The target is a polynucleotide kinase PNKP phosphatase domain-containing protein from Actinomycetota.

Target sequence: MVPTNWKWRHEPPTALDTVIVDIDGVLADASHRQHLLAGPVPDWRAFYERGVDDLPIAAMAGLLEALRADRTITMLSARPLWAQPDTIEWFDRHGLRWDLLIMREWPSGLDAPSFKARSVAELRSHGYEPSLAFDDDPRNVAMFEAAGIPCVYVHSGYYGLMHLQ

Starting minibinder: MSDDDDISEEEFAALAADGIDEPALEEAREQGIDPGRVVYIFNPRTSMTPEEIVRFLEYLEFLLNRLFDQPDLFDEDRLRRLARRR

Computed backbone of the complex, before any changes:
Amino acid sequence: MVPTNWKWRHEPPTALDTVIVDIDGVLADASHRQHLLAGPVPDWRAFYERGVDDLPIAAMAGLLEALRADRTITMLSARPLWAQPDTIEWFDRHGLRWDLLIMREWPSGLDAPSFKARSVAELRSHGYEPSLAFDDDPRNVAMFEAAGIPCVYVHSGYYGLMHLQ
Amino acid sequence: MSDDDDISEEEFAALAADGIDEPALEEAREQGIDPGRVVYIFNPRTSMTPEEIVRFLEYLEFLLNRLFDQPDLFDEDRLRRLARRR
């Protein structure tokens, strides 16, 4: 049974090896909307709605284009599922290559690392093996390492030391 | 200024220094990430020339192969098409 929060762009590819790519801070420059999370009451709805205005990070867009066809491209994002139509439209508008999009149910009882860990387990139960991941959240990077998945830590600046003060 | 540990990657320095540097590795360590098991990228640029992109990807592939045994990550024909999109 395919999870309801999975969206295939087309028919699922036969390639079972998958590369996992985060969206915010990895593929999408979200710097212009970080201010919406500042202050006493973060505006999460506006934050995710403004994602339509992001520009793609050039190196990551190039990476997606260059990946071999024998690796399925899985976009794994903690963005709320209600933002899925806008997210897919954003991929299309920028000509981004992708195969599978997994976004977090809304509302959800899972924080981002727990949600992504569940998604990795679901991928594996469907026969996919994540062989490489890209993520900008240190908690997610630690989760991938614990799951035996090599991870590239993308330093977006959104989770740096300045947020710990 | 520079010592003999100027890496063989000087030609990558303009691109790779934005993506991988010592302060970024120290920050990863402070976040509890094993720097020997993580490739650390800091390059949020939304505009890069095709040449800059291809050089970055070749460097990344070299690094990922050495650290994670990721052979043949990128398709040679796709890289060639990227380089020609001037």

All structures and binding outcomes here are computed predictions, and none has been measured.

## Variant 1

The binder mutations are glutamine 31 to leucine, tyrosine 40 to methionine and isoleucine 53 to asparagine. On the target, Gln31 rests against Pro138, Tyr40 against Tyr153, and Ile53 grazes Ala58 and Gly62.

Following these mutations, the binder is predicted to bind more weakly than the starting design, which remains the current lead. Leu31 keeps its contact, but Met40 scarcely reaches target Tyr153, so lost aromatic packing may contribute.

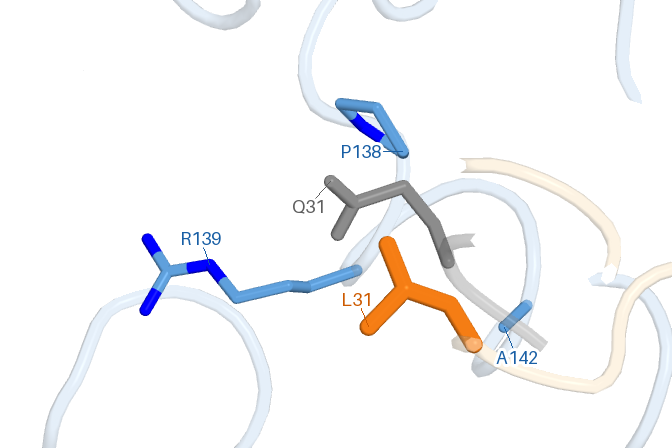
Glutamine 31 to leucine, with the old binder overlaid on the new pose: old side chain gray, new one orange, and target Pro138, Arg139 and Ala142 blue. In every panel, a dashed line is a polar contact in that particular model; the text counts only contacts that most of the models share.

## Variant 2

This variant changes threonine 46 to asparagine, phenylalanine 56 to arginine and leucine 64 to aspartate. Thr46 touches target Asp29 and Leu55, Phe56 covers target Ala59, and Leu64 meets target Leu132 and Val152.

Relative to the current lead, predicted binding deteriorates sharply. None of the replacements holds a steady contact. Two charges on the hydrophobic face of the binder's second helix probably suit the opposing nonpolar surface poorly.

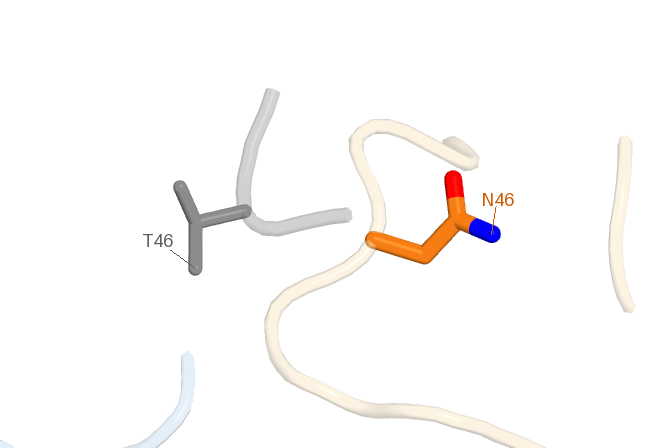
Threonine 46 to asparagine, old binder overlaid, with no target residue near enough to draw.

## Variant 3

The mutations are phenylalanine 56 to leucine, leucine 60 to alanine and leucine 73 to lysine. On the target, Phe56 contacts Ala59, Leu60 contacts Phe134, and Leu73 sits among Leu67, Arg71 and Leu132.

Predicted affinity stands far below that of the current lead. No reliable pose emerges, so contacts cannot explain the result. Plausibly, the smaller side chains leave gaps while target Arg71 repels the lysine.

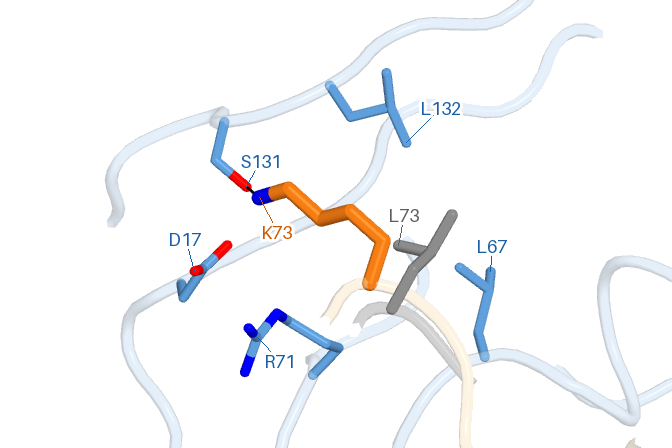
Leucine 73 to lysine, with target Asp17, Leu67, Arg71 and Leu132.

## Variant 4

This variant takes serine 47 to phenylalanine, phenylalanine 68 to leucine and leucine 73 to methionine. Ser47 brushes target Ala58, Phe68 lies on target Pro150, and Leu73 meets target Leu67, Arg71 and Leu132.

The variant shows essentially unchanged predicted binding and is not kept. Leu68 still reaches target Pro150, while Met73 retains target Arg71, Leu132 and a backbone hydrogen bond to Arg68. Both positions appear to tolerate other hydrophobic residues.

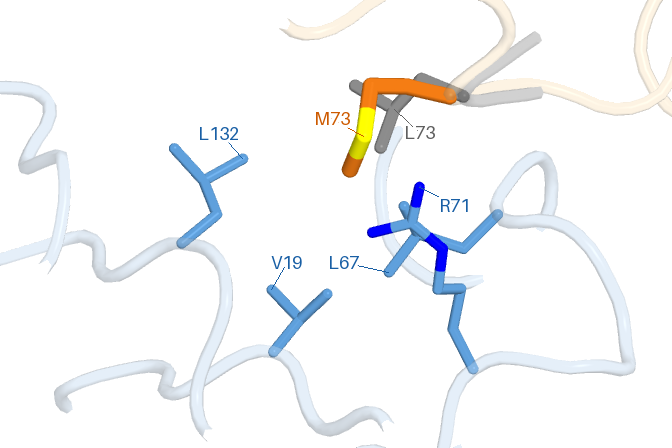
Leucine 73 to methionine, with target Val19, Leu67, Arg71 and Leu132.

## Variant 5

The mutations are tyrosine 40 to asparagine, leucine 60 to methionine and leucine 82 to glutamine. Tyr40 touches target Tyr153, Leu60 touches target Phe134, and Leu82 lies against target Gly62 and Glu65.

Following these changes, the binder is expected to bind more weakly. Met60 adds target Val152, and Gln82 hydrogen bonds to the backbone of target Gly62. These gains may not repay the packing lost at positions 40 and 82.

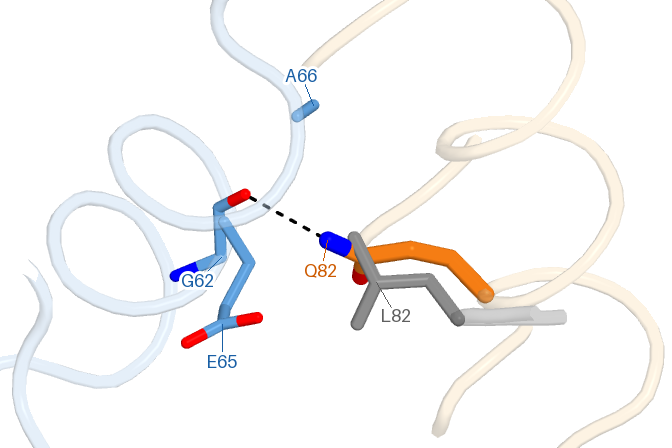
Leucine 82 to glutamine, with target Gly62, Glu65 and Ala66.

## Variant 6

This variant changes glutamate 11 to glutamine, phenylalanine 68 to tyrosine and leucine 73 to valine. Glu11 has no steady partner, Phe68 touches target Pro150, and Leu73 contacts target Leu67, Arg71 and Leu132.

Predicted binding improves, and all three mutations enter the current lead. Tyr68 spreads across target Leu132, Pro150 and Cys151 and hydrogen bonds to the Cys151 backbone. Val73 sheds packing but keeps its backbone bond to target Arg68, and Gln11 stays unengaged. The tyrosine hydroxyl is the likeliest contributor, although it is not tested alone.

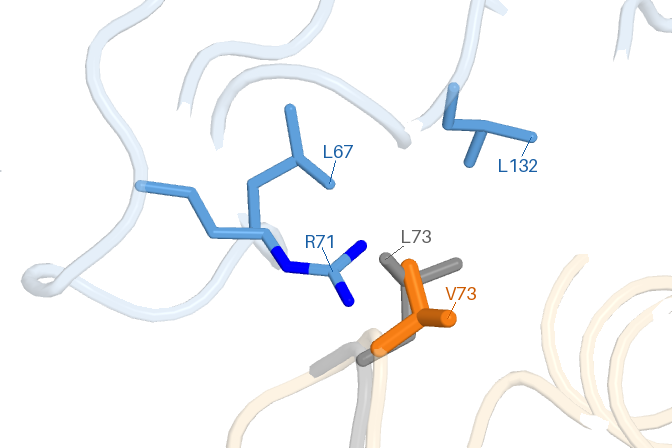
Leucine 73 to valine, with target Leu67, Arg71 and Leu132.

## Variant 7

The mutations are tyrosine 40 to phenylalanine, threonine 46 to glutamine and leucine 57 to phenylalanine. On the target, Tyr40 meets Tyr153, Thr46 meets Asp29 and Leu55, and Leu57 faces a helix at Gly62 and Leu63.

Computed affinity stands far below that of the current lead. Gln46 hydrogen bonds to target Asp29 and Phe57 adds target Ala59, but Phe40 only grazes target Tyr153. Binder Arg45 also loses its backbone bond to target Ala58, suggesting that the larger residues displace the binder's loop.

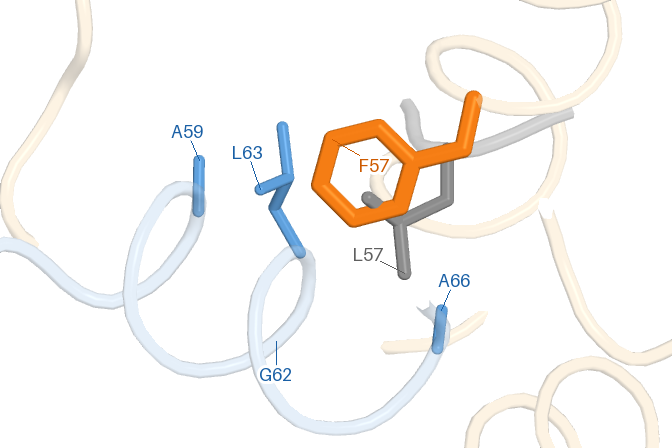
Leucine 57 to phenylalanine, with target Ala59, Gly62, Leu63 and Ala66.

## Variant 8

This variant takes aspartate 21 to glutamate, serine 47 to methionine and leucine 82 to tryptophan. Asp21 has no stable contact, Ser47 skims target Ala58, and Leu82, in the third helix, touches target Gly62 and Glu65.

The variant shows reduced predicted binding. Trp82 gains no partners, while binder Arg78 loses its packing against target Ala66 and binder Gln70 its bond to target Arg71. The indole may be too bulky where these helices meet.

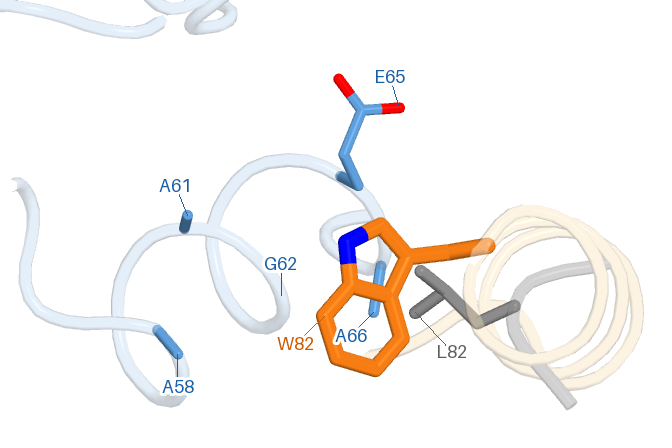
Leucine 82 to tryptophan, with target Gly62, Glu65 and Ala66.

## Variant 9

The mutations are leucine 57 to phenylalanine, aspartate 72 to serine and arginine 85 to glutamate. Leu57 contacts target Gly62 and Leu63, Asp72 brushes target Arg68, and Arg85 forms a salt bridge with target Glu65.

Following these mutations, the binder is predicted to bind much more weakly. Phe57 keeps the same partners, but the salt bridge disappears and binder Tyr68 loses some packing. Charge reversal near target Glu65 and extra bulk at position 57 could both contribute.

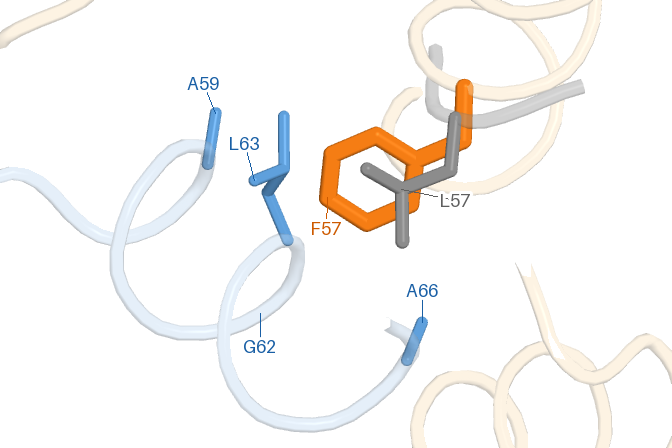
Leucine 57 to phenylalanine, beside target Gly62 and Leu63.

## Variant 10

This variant changes asparagine 43 to tyrosine, leucine 57 to tyrosine and aspartate 75 to leucine. On the target, Asn43 touches Ala59, Leu57 touches Gly62 and Leu63, and Asp75 lies against Arg68 while sharing a backbone bond with Ala66.

Relative to the current lead, modelled binding deteriorates greatly. Tyr43 reaches target Gly25, Ile57 and Ser156, and Tyr57 hydrogen bonds to the target helix backbone. However, Leu75 disengages, and binder Arg45 and Thr46 lose their contacts. The new rings seem to be accommodated at the expense of existing interactions.

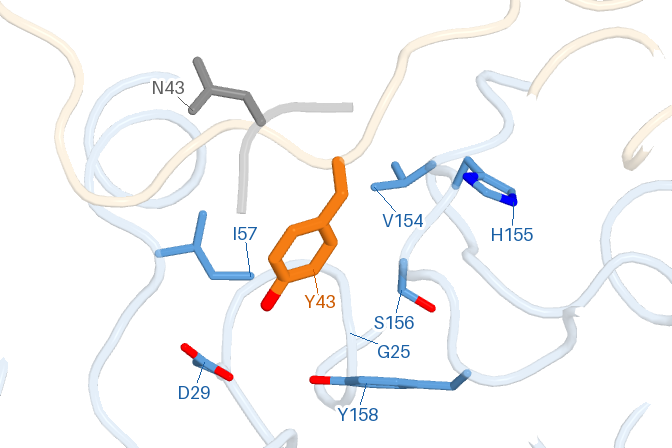
Asparagine 43 to tyrosine, with target Gly25, Ile57, His155 and Ser156.

## Variant 11

The mutations are phenylalanine 42 to glutamine, threonine 46 to histidine and leucine 57 to tyrosine. Phe42 rests on target His155, Thr46 on target Asp29 and Leu55, and Leu57 on target Gly62 and Leu63.

Predicted affinity stands below that of the current lead. His46 hydrogen bonds to target Asp29, and Tyr57 to the backbone of target Ala59 and Leu63. Yet Gln42 hardly meets target His155, and binder Arg45 and Met48 release target Ala58. Again, new hydrogen bonds apparently fail to offset a disturbed loop.

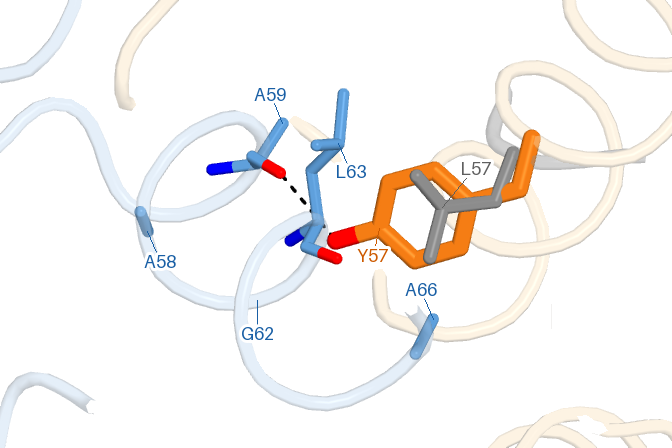
Leucine 57 to tyrosine, with target Ala58, Ala59, Gly62 and Leu63.

## Variant 12

In and near the first helix, this variant takes isoleucine 20 to leucine, glutamate 27 to asparagine and alanine 28 to leucine. Ile20 has no steady contact, Glu27 grazes target Tyr159 and Gly160, and Ala28 touches target Tyr153.

The variant shows improved predicted binding and becomes the current lead. Leu20 and Leu28 both lie against target Tyr153, Asn27 meets target Pro138 and His163, and binder Gln31 gains target Arg139. Better burial of the tyrosine ring is a plausible reason, though the three effects cannot be separated.

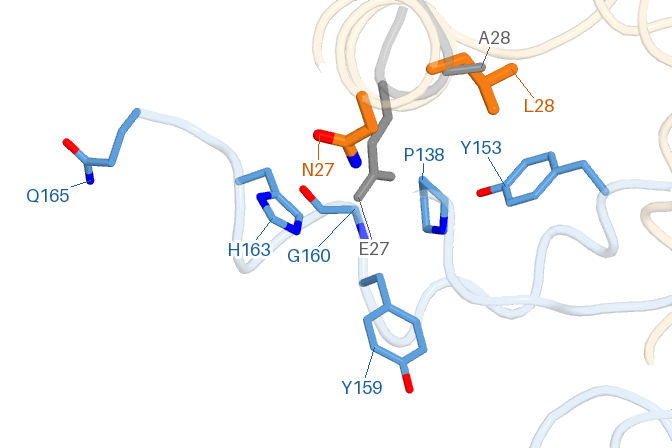
Glutamate 27 to asparagine and alanine 28 to leucine, with target Pro138, Tyr153 and His163.

## Variant 13

The mutations are asparagine 27 to tryptophan, arginine 45 to valine and glutamine 70 to aspartate. Asn27 touches target Pro138 and His163, and Arg45 shares a backbone bond with target Ala58. Gln70 hydrogen bonds to target Arg71 and the backbone of target Ser131.

Following these changes, the binder is expected to bind more weakly. Val45 preserves the backbone bond, and Trp27 trades target His163 for Gly160 and Leu164. Asp70 forms a salt bridge with target Arg71 but drops the Ser131 bond, while binder Gln31 loses target Arg139. Those losses may outweigh the new charge pair.

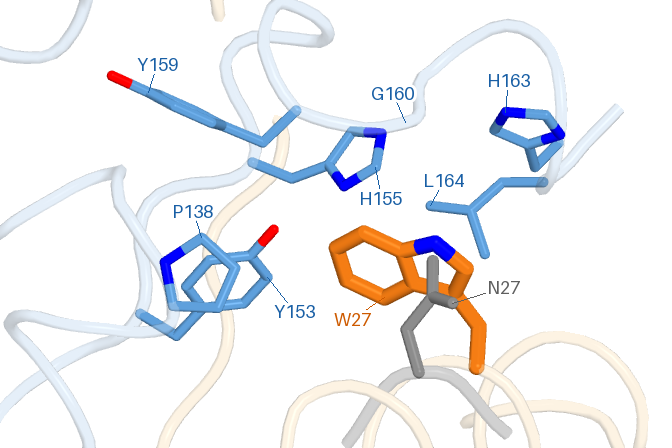
Asparagine 27 to tryptophan, old binder overlaid, with target Pro138, Gly160, His163 and Leu164.

## Variant 14

This variant changes leucine 57 to phenylalanine, leucine 60 to tryptophan and arginine 85 to isoleucine. Leu57 contacts target Leu63, Leu60 contacts target Phe134, and Arg85 pairs with target Glu65.

Relative to the current lead, predicted binding deteriorates steeply. Both rings touch target Leu63, but the salt bridge is gone, and binder Leu28 and Phe42 lose target Tyr153 and His155 respectively. Such distant losses suggest that a bulkier second helix shifts the whole binder.

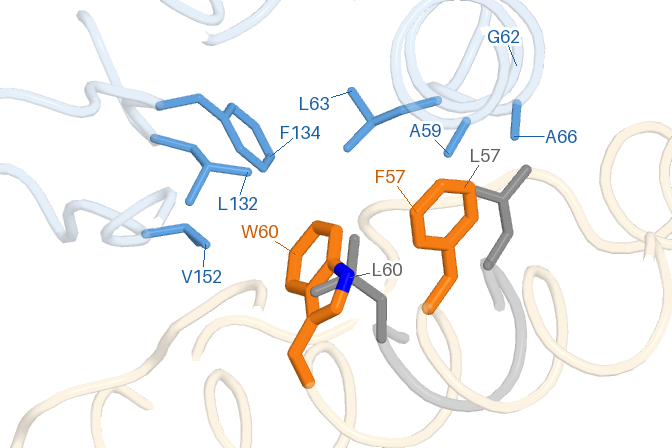
Leucine 57 to phenylalanine and leucine 60 to tryptophan, with target Gly62, Leu63 and Phe134.

## Variant 15

The mutations are leucine 28 to tyrosine, isoleucine 41 to serine and phenylalanine 74 to tyrosine. Leu28 touches target Tyr153, and Phe74 covers target Leu63, Ala66 and Leu67. Ile41 sits on target Val152 and Val154, with backbone bonds to target Tyr153 and His155.

Computed affinity stands far below that of the current lead. Both new tyrosines keep their predecessors' partners, whereas Ser41 loses the valine contacts and both backbone bonds. Serine is therefore the main suspect, since isoleucine's branched side chain probably holds this segment against the target strand.

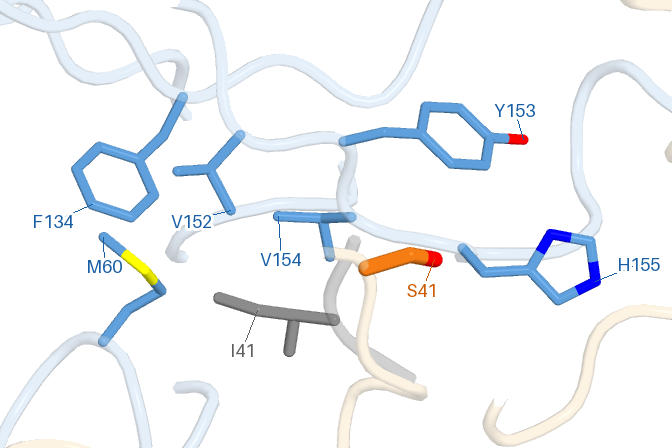
Isoleucine 41 to serine, with target Val152, Tyr153, Val154 and His155.

## Variant 16

This variant takes threonine 46 to glutamate, tyrosine 68 to phenylalanine and valine 73 to leucine. Thr46 touches target Asp29 and Leu55, Tyr68 bonds to the backbone of target Cys151, and Val73 now meets target Leu132.

The variant shows reduced predicted binding. Leu73 regains target Leu67 and Arg71, and Phe68 keeps the ring's packing without the hydrogen bond. Glu46 disengages, and binder Arg45 and Met48 lose target Ala58. The missing hydroxyl and a displaced loop, perhaps repelled by target Asp29, are both credible causes.

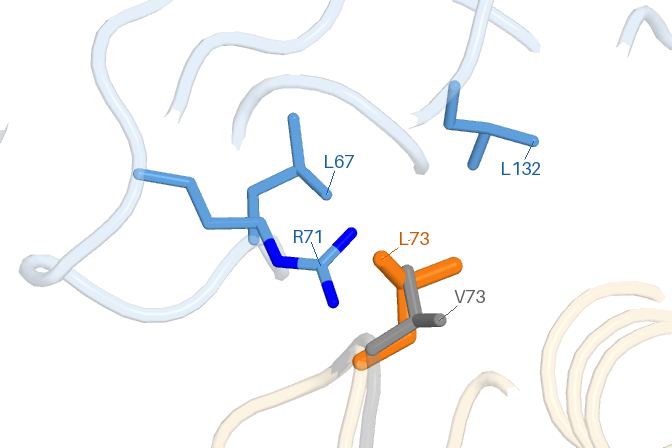
Valine 73 to leucine, with target Leu67, Arg71 and Leu132.

## What the predictions favor

Variant 12 is the best predicted design. It carries glutamate 11 to glutamine, isoleucine 20 to leucine, glutamate 27 to asparagine, alanine 28 to leucine, phenylalanine 68 to tyrosine and leucine 73 to valine.

Final sequence: MSDDDDISEEQFAALAADGLDEPALENLREQGIDPGRVVYIFNPRTSMTPEEIVRFLEYLEFLLNRLYDQPDVFDEDRLRRLARRR

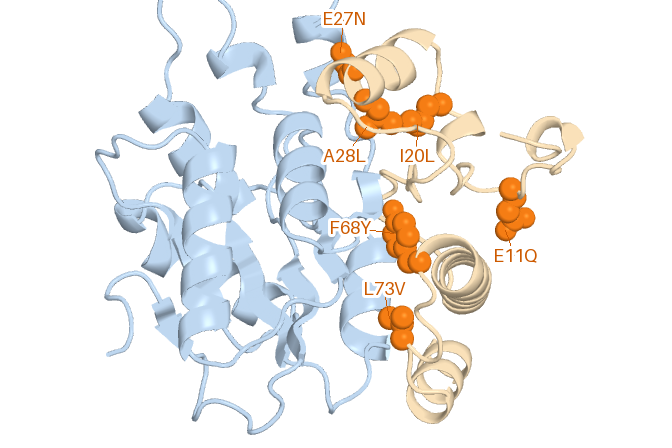
The final complex, with the target pale blue, the binder pale orange and side chains that differ from the start as orange spheres.

Because mutations come in groups, the preferences at single positions are inferences. The predictions favor a binder that pairs its backbone with the target strand around Tyr153 through Val39 and Ile41. Binder Tyr40 and leucines at 20 and 28 cover that tyrosine, while Phe42 covers target His155.

Along the binder's second helix, they favor a hydrophobic face of Phe56, Leu57, Leu60 and Leu64, followed by Tyr68 with its bond to target Cys151. Position 73 accepts valine, leucine or methionine, and Phe74 lies on the target helix. At the edges, the favored residues are a compact Thr46, Gln70 bridging target Arg71 and Ser131, Asp75 beside target Arg68, Leu82 against target Gly62, and a positive Arg85 opposite target Glu65.

The predictions disfavor charges on the hydrophobic face, a small polar residue at 41, and aromatic rings at 57, which accompany weaker predicted binding every time. Every variant replacing Tyr40 or Thr46 also fares worse. Added contacts are best avoided when they cost the binder its backbone hydrogen bonds to the target strand or to target Ala58.